# Nanobody swaps against a Bellilinea LuxR family transcriptional regulator

Target sequence: MKMELTHRERQIMELLCEGKTHHQIALDLKISPKTVESYLTRLYRKLGVHNRSSAVAVYCVEMNRKEF

Starting nanobody and first template, numbered sequentially like the target: QVQLVESGGGSVQAGGSLRLSCAASGSIDDIVSMGWFRQAPGKEREGVAALYIVLSNTYYANSVKGRFTVSLDNAKNTVYLQMNSLKPEDTALYYCAAMEEYSGDFLNPKYYAYWGQGTQVTVSA

The predicted pose of the binder on its target:
Amino acid sequence: MKMELTHRERQIMELLCEGKTHHQIALDLKISPKTVESYLTRLYRKLGVHNRSSAVAVYCVEMNRKEF
Amino acid sequence: QVQLVESGGGSVQAGGSLRLSCAASGSIDDIVSMGWFRQAPGKEREGVAALYIVLSNTYYANSVKGRFTVSLDNAKNTVYLQMNSLKPEDTALYYCAAMEEYSGDFLNPKYYAYWGQGTQVTVSA
């Protein structure tokens, strides 16, 4: 079954939750914007979603529910 | 094609414990959640406990919180339901189910695509 998020995948999701663009994420992590896009394609599949808006909503919501 | 096989049901007295198992096989790489549901005679099927796999989040019906624990052994592709402090009201046919797309409502049976045959749990007073 699905694996948990990797450290890099969690970093990218945290930066997306902060409202950063793909370009800003690429700069922060010192990788190319195309590499960010490749990560996001795999991340959306892992989360069971199809786009950025859903991925951000899922991750930020589910991480908050985990605290409670 | 996903196959789910439940086991571990049985009869116990109130206050007792049971552990249900659900072994998943087939095309399971895209399963995002595994859940436990139950249906008592004359009642609708209701969500009991669920696990959102990638984030390891768990969800419980209010009636079972603190008594039931859902867990996953990913190496065995098996989800468990540990049921403690059982009450007669827990008597039902228990089903394992699997979800392929995130819904946000993990205890709603309508979002689950695959279902097991069910295992009976009977709790006597």

All structures and binding effects here are model predictions, and experiments might show otherwise.

## I31Q

Problem: True or false: with I31Q, predicted binding falls below the template's.

Solution: True, far below. In CDR1, I31 only grazes target M1 and K2, yet with polar glutamine the complex cannot be modelled reliably. Such faint contacts do not explain the drop.

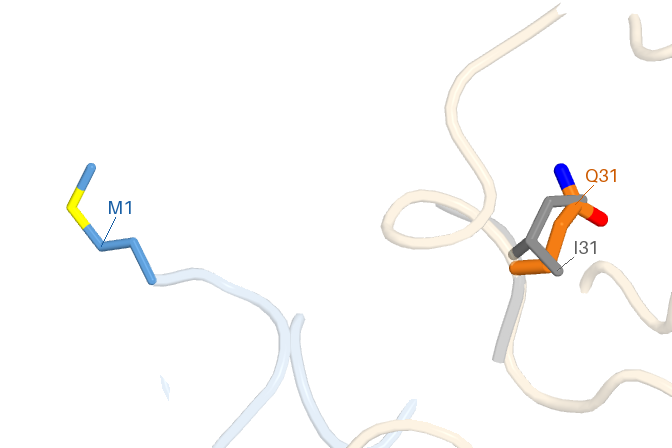
I31Q near target M1, with the old side chain gray, the new one orange and the target blue. The close-ups each come from a single predicted structure, whose polar contacts are dashed; a bond that most other predictions lack is treated as absent in the text.

## Y102G

Problem: Is Y102G likely to make the binder stickier?

Solution: No, it is predicted to be less sticky. In CDR3, Y102 pairs backbones with target G48, lies against V58 and E62, and hydrogen-bonds to E62. Glycine leaves the pose uncertain, probably because the ring anchors the loop.

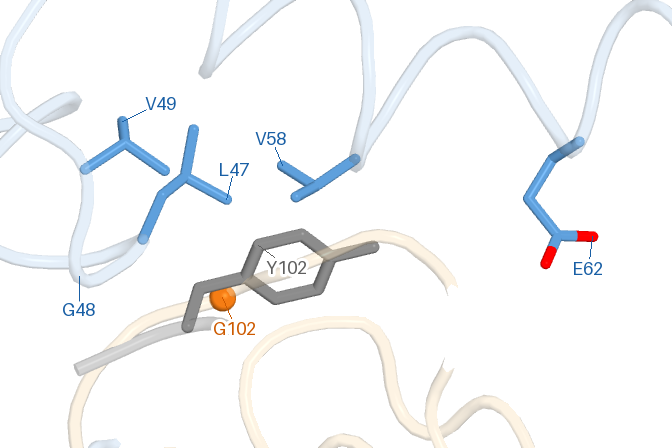
Y102G with target G48, V58 and E62.

## I53K and Y102E

Problem: Should I prioritize making I53K with Y102E?

Solution: No, predicted binding falls sharply, and no dependable pose emerges. Lysine replaces a CDR2 isoleucine resting against target M1 and K2, while glutamate replaces the ring beside target E62. Like charges may repel at either site.

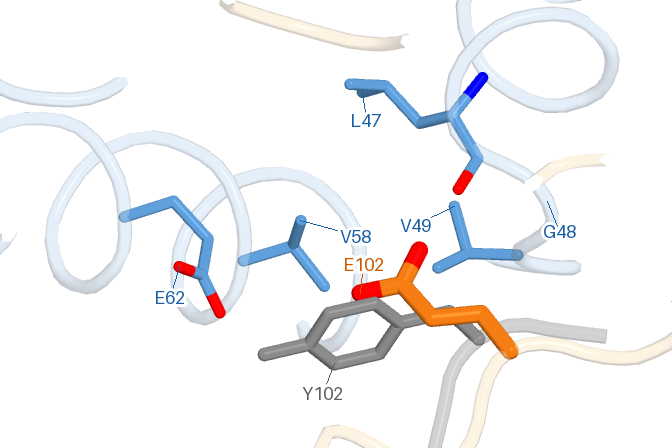
Y102E laid onto the template's pose, with target G48, V58 and E62.

## I28T and V32R

Problem: True or false: I28T with V32R weakens predicted binding.

Solution: False, it is about the same, so the template stays. In CDR1, T28 keeps isoleucine's contact with target M1. R32 gives up valine's contact with target K2 to touch G48 and hydrogen-bond to the R45 and K46 backbone. Binder D30 loses its salt bridges to target K2 and R45, perhaps cancelling any gain.

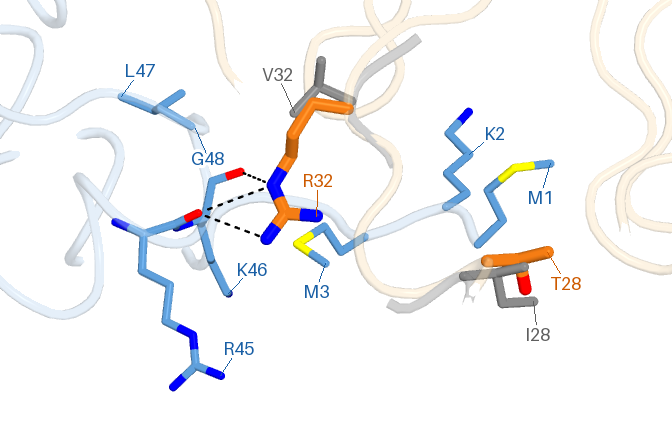
V32R and I28T with target M1, K2, R45, K46 and G48.

## I28T and L55F

Problem: Is I28T with L55F likely to make the binder stickier?

Solution: Yes, it is predicted to be stickier and becomes the template. In CDR2, F55 keeps leucine's contacts with target L5 and Y59 and adds L47 and M63, giving up E62 and a backbone hydrogen bond to K66. T28 now only brushes target M1. The ring plausibly fills a hydrophobic patch better, though neither swap is tested alone.

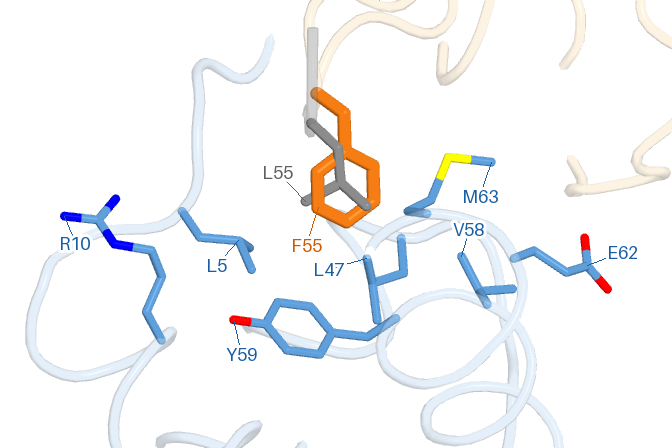
L55F with target L5, L47, Y59 and M63.

## I53W

Problem: Should I prioritize I53W?

Solution: No, predicted binding falls. I53 now touches only target M1, whereas tryptophan also reaches K2 and hydrogen-bonds to its backbone. However, binder V32, Y52 and V54 lose contact with target G48, M63 and E4, respectively, suggesting that the bulk displaces neighbors.

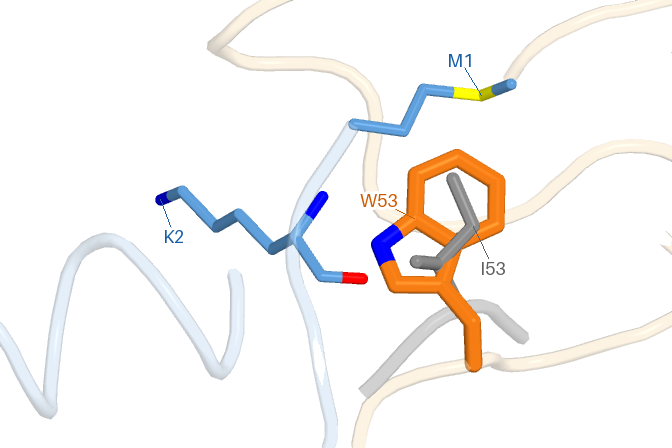
I53W with target M1 and K2.

## V32W

Problem: True or false: V32W lowers predicted affinity.

Solution: True, greatly. V32 sits against target G48, and with tryptophan the binder has no convincing placement. A broad, rigid ring may not fit where flexible arginine was tolerated.

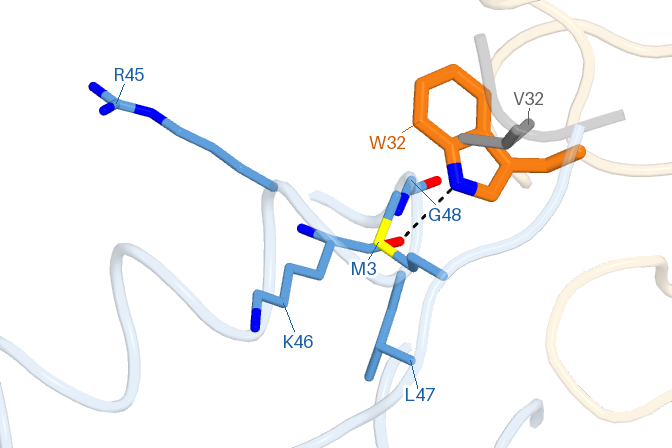
V32W with target R45, K46, L47 and G48.

## D29G and F55S

Problem: Is D29G with F55S likely to make the binder stickier?

Solution: No, it is predicted to be far less sticky. In CDR1, glycine loses aspartate's faint contacts with target M1, K2 and R45. Of the ring's partners on the target, S55 keeps only M63. Vacating the hydrophobic patch probably hurts, though a more flexible CDR1 could too.

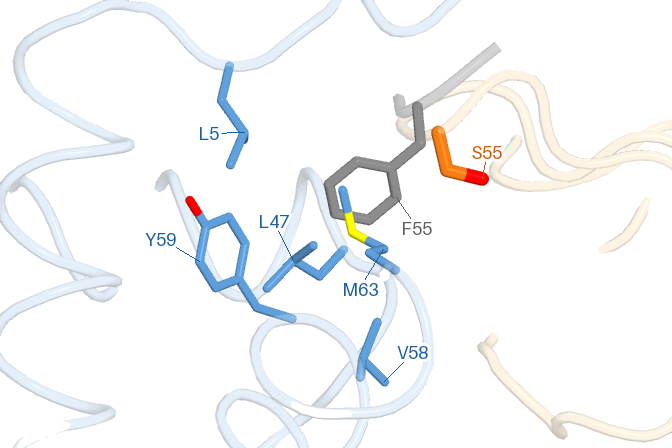
F55S with target L5, L47, Y59 and M63.

## I53L

Problem: Should I prioritize I53L?

Solution: Yes, predicted binding rises, making this the template. Leucine keeps target M1 and adds K2, which also gains a hydrogen bond from binder S56 and contact with framework L72. Leucine is isoleucine's size but branches farther from the backbone, so it may reach K2 without tryptophan's crowding.

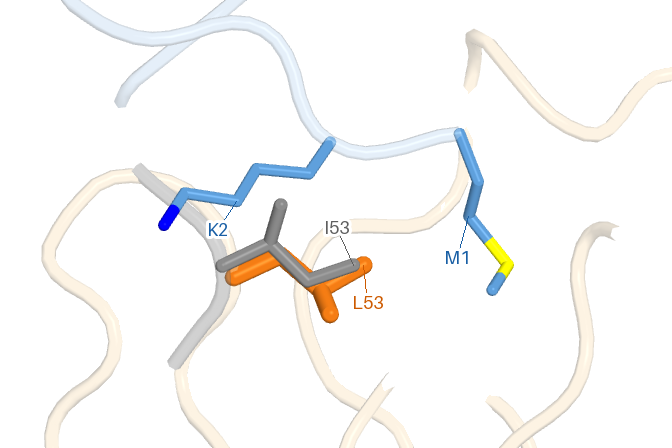
I53L with target M1 and K2.

## F55V and Y102F

Problem: True or false: F55V with Y102F weakens predicted binding.

Solution: True, severely, and the pose becomes unreliable. Valine is probably too short to span the target's patch from L5 to M63, while F102 lacks the hydroxyl that bonds to target E62. Either could be responsible.

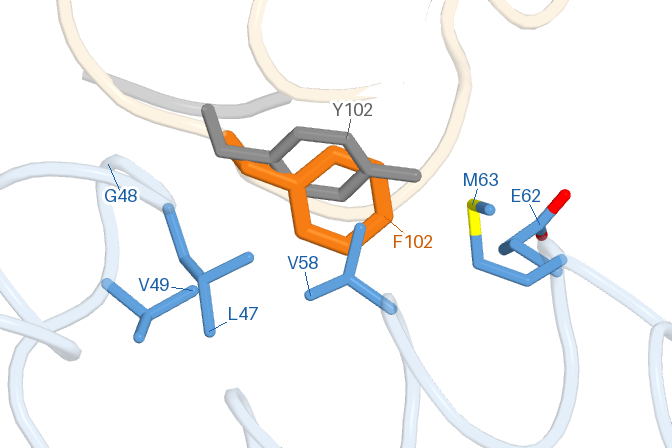
Y102F with target G48, V58 and E62.

## F55M and S56Y

Problem: Is F55M with S56Y likely to make the binder stickier?

Solution: No, expect it to be much less sticky. M55 retains target Y59 and M63 but loses L5 and L47. In CDR2, Y56 leans on target K2 in place of serine's hydrogen bond, and binder L53 loses K2. Both sites seem to fit less well.

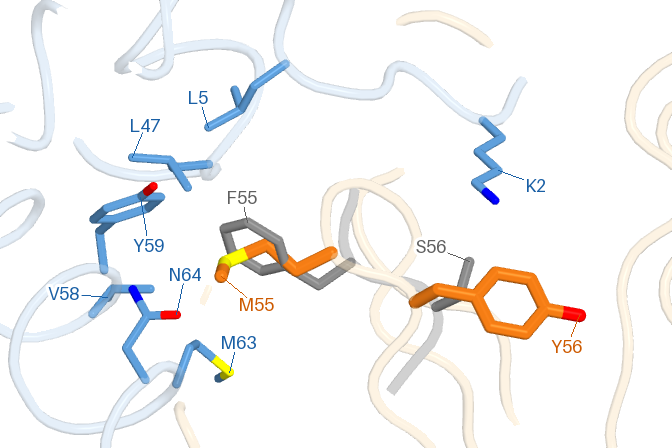
F55M and S56Y with target K2, L5, L47, Y59 and M63.

## F55L and Y102G

Problem: Should I prioritize F55L with Y102G?

Solution: No, predicted binding drops steeply. L55 regains the backbone bond to target K66 but keeps only Y59 of the hydrophobic patch. G102 still pairs backbones with target G48, yet loses V49, V58 and E62. Backbone bonds apparently cannot make up for the missing rings.

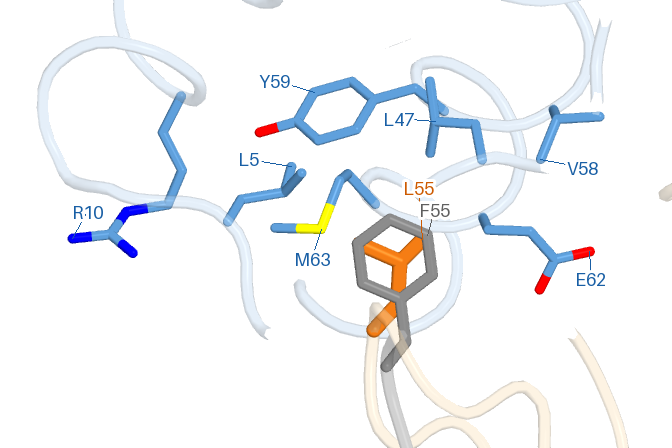
F55L with target L5, L47, Y59 and M63.

## T28N and E101D

Problem: True or false: T28N with E101D reduces predicted affinity.

Solution: True. In CDR3, D101 hydrogen-bonds to target H50, which glutamate only skims. But N28 loosens threonine's hold on target M1, and binder I31, Y52 and Y102 lose target M1, M63 and V49, respectively. The lost packing may outweigh the new bond.

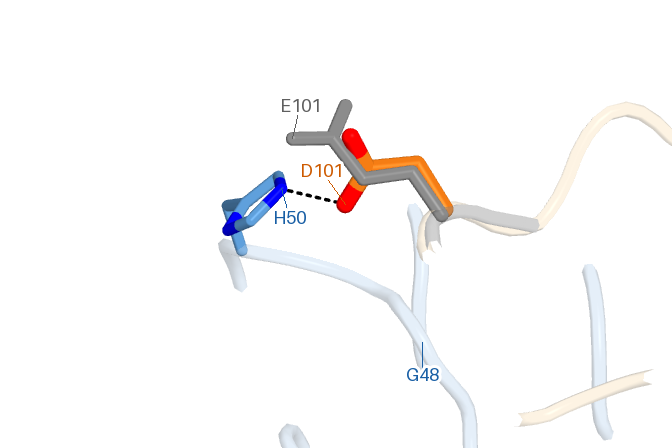
E101D with target G48 and H50.

## V32S and G104S

Problem: Is V32S with G104S likely to make the binder stickier?

Solution: Yes, predicted binding improves, and this becomes the template. Where valine rests on target G48, S32 only lightly touches L47 and G48. In CDR3, S104 grazes target E62, whereas glycine has no lasting contact. These contacts do not explain the gain, and neither swap can be credited alone.

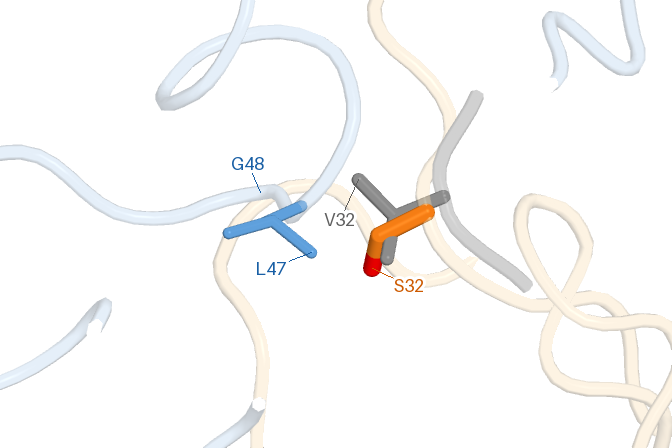
V32S with target L47 and G48.

## Y102V

Problem: Should I prioritize Y102V?

Solution: No, predicted binding falls a long way. Valine preserves the backbone pairing and contact with target G48, but loses V58 and the hydrogen bond to E62. Hydrophobicity alone seems insufficient without tyrosine's reach and hydroxyl.

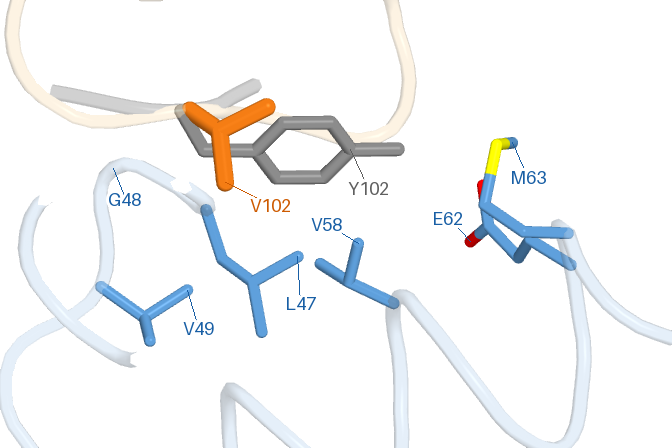
Y102V with target G48, V58 and E62.

## L53F and S104N

Problem: True or false: L53F with S104N weakens predicted binding.

Solution: True. F53 keeps target M1 but loses K2, while N104, like serine, merely brushes target E62. The result fits the idea that rings suit binder position 53 poorly, though asparagine may contribute.

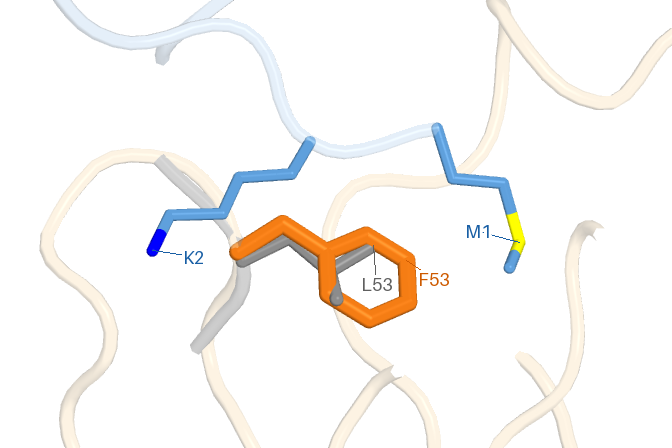
L53F with target M1 and K2.

## Y52F and S56G

Problem: Is Y52F with S56G likely to make the binder stickier?

Solution: No, modelled binding is far weaker. In CDR2, F52 still lies against target V58 and M63 but loses tyrosine's hydrogen bond to the L47 backbone. G56 loses serine's bond to target K2. One or both hydroxyls probably matter.

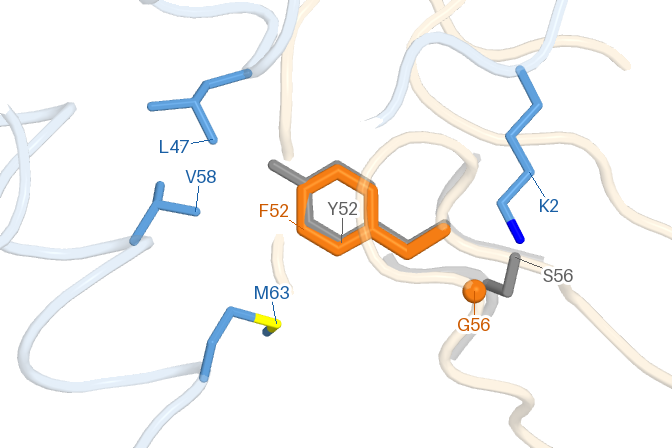
Y52F and S56G with target K2, L47, V58 and M63.

## The final template

The best design carries I28T, V32S, I53L, L55F and G104S. It is predicted to bind far better than the start, with a confidently modelled interface.

Final sequence: QVQLVESGGGSVQAGGSLRLSCAASGSTDDISSMGWFRQAPGKEREGVAALYLVFSNTYYANSVKGRFTVSLDNAKNTVYLQMNSLKPEDTALYYCAAMEEYSSDFLNPKYYAYWGQGTQVTVSA

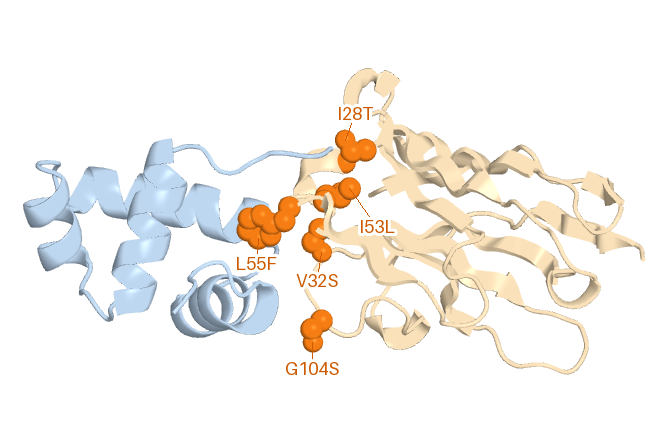
The final complex, with the target pale blue, the binder pale orange and side chains that differ from the start as orange spheres.

## What this target wants

The predictions favor an interface carried by CDR2 and binder Y102. Binder F55 covers the hydrophobic patch of target L5, L47, Y59 and M63, and every variant replacing it fares far worse, although each includes a second swap. Tyrosines at binder positions 52 and 102 combine packing against target V58 with hydrogen bonds, to the L47 backbone and E62 respectively.

At the target's N-terminus, the predictions favor binder L53 against M1 and K2, with S56 hydrogen-bonding to K2. Framework N74 and N77 also bond to the backbone there, but are never varied. Serines at binder positions 32 and 104 are favored as a pair.

The predictions argue against rings at binder position 53, tryptophan at 32, glutamine at 31 and shrinking Y102. An added hydrogen bond is not enough to favor a variant that loses packing elsewhere.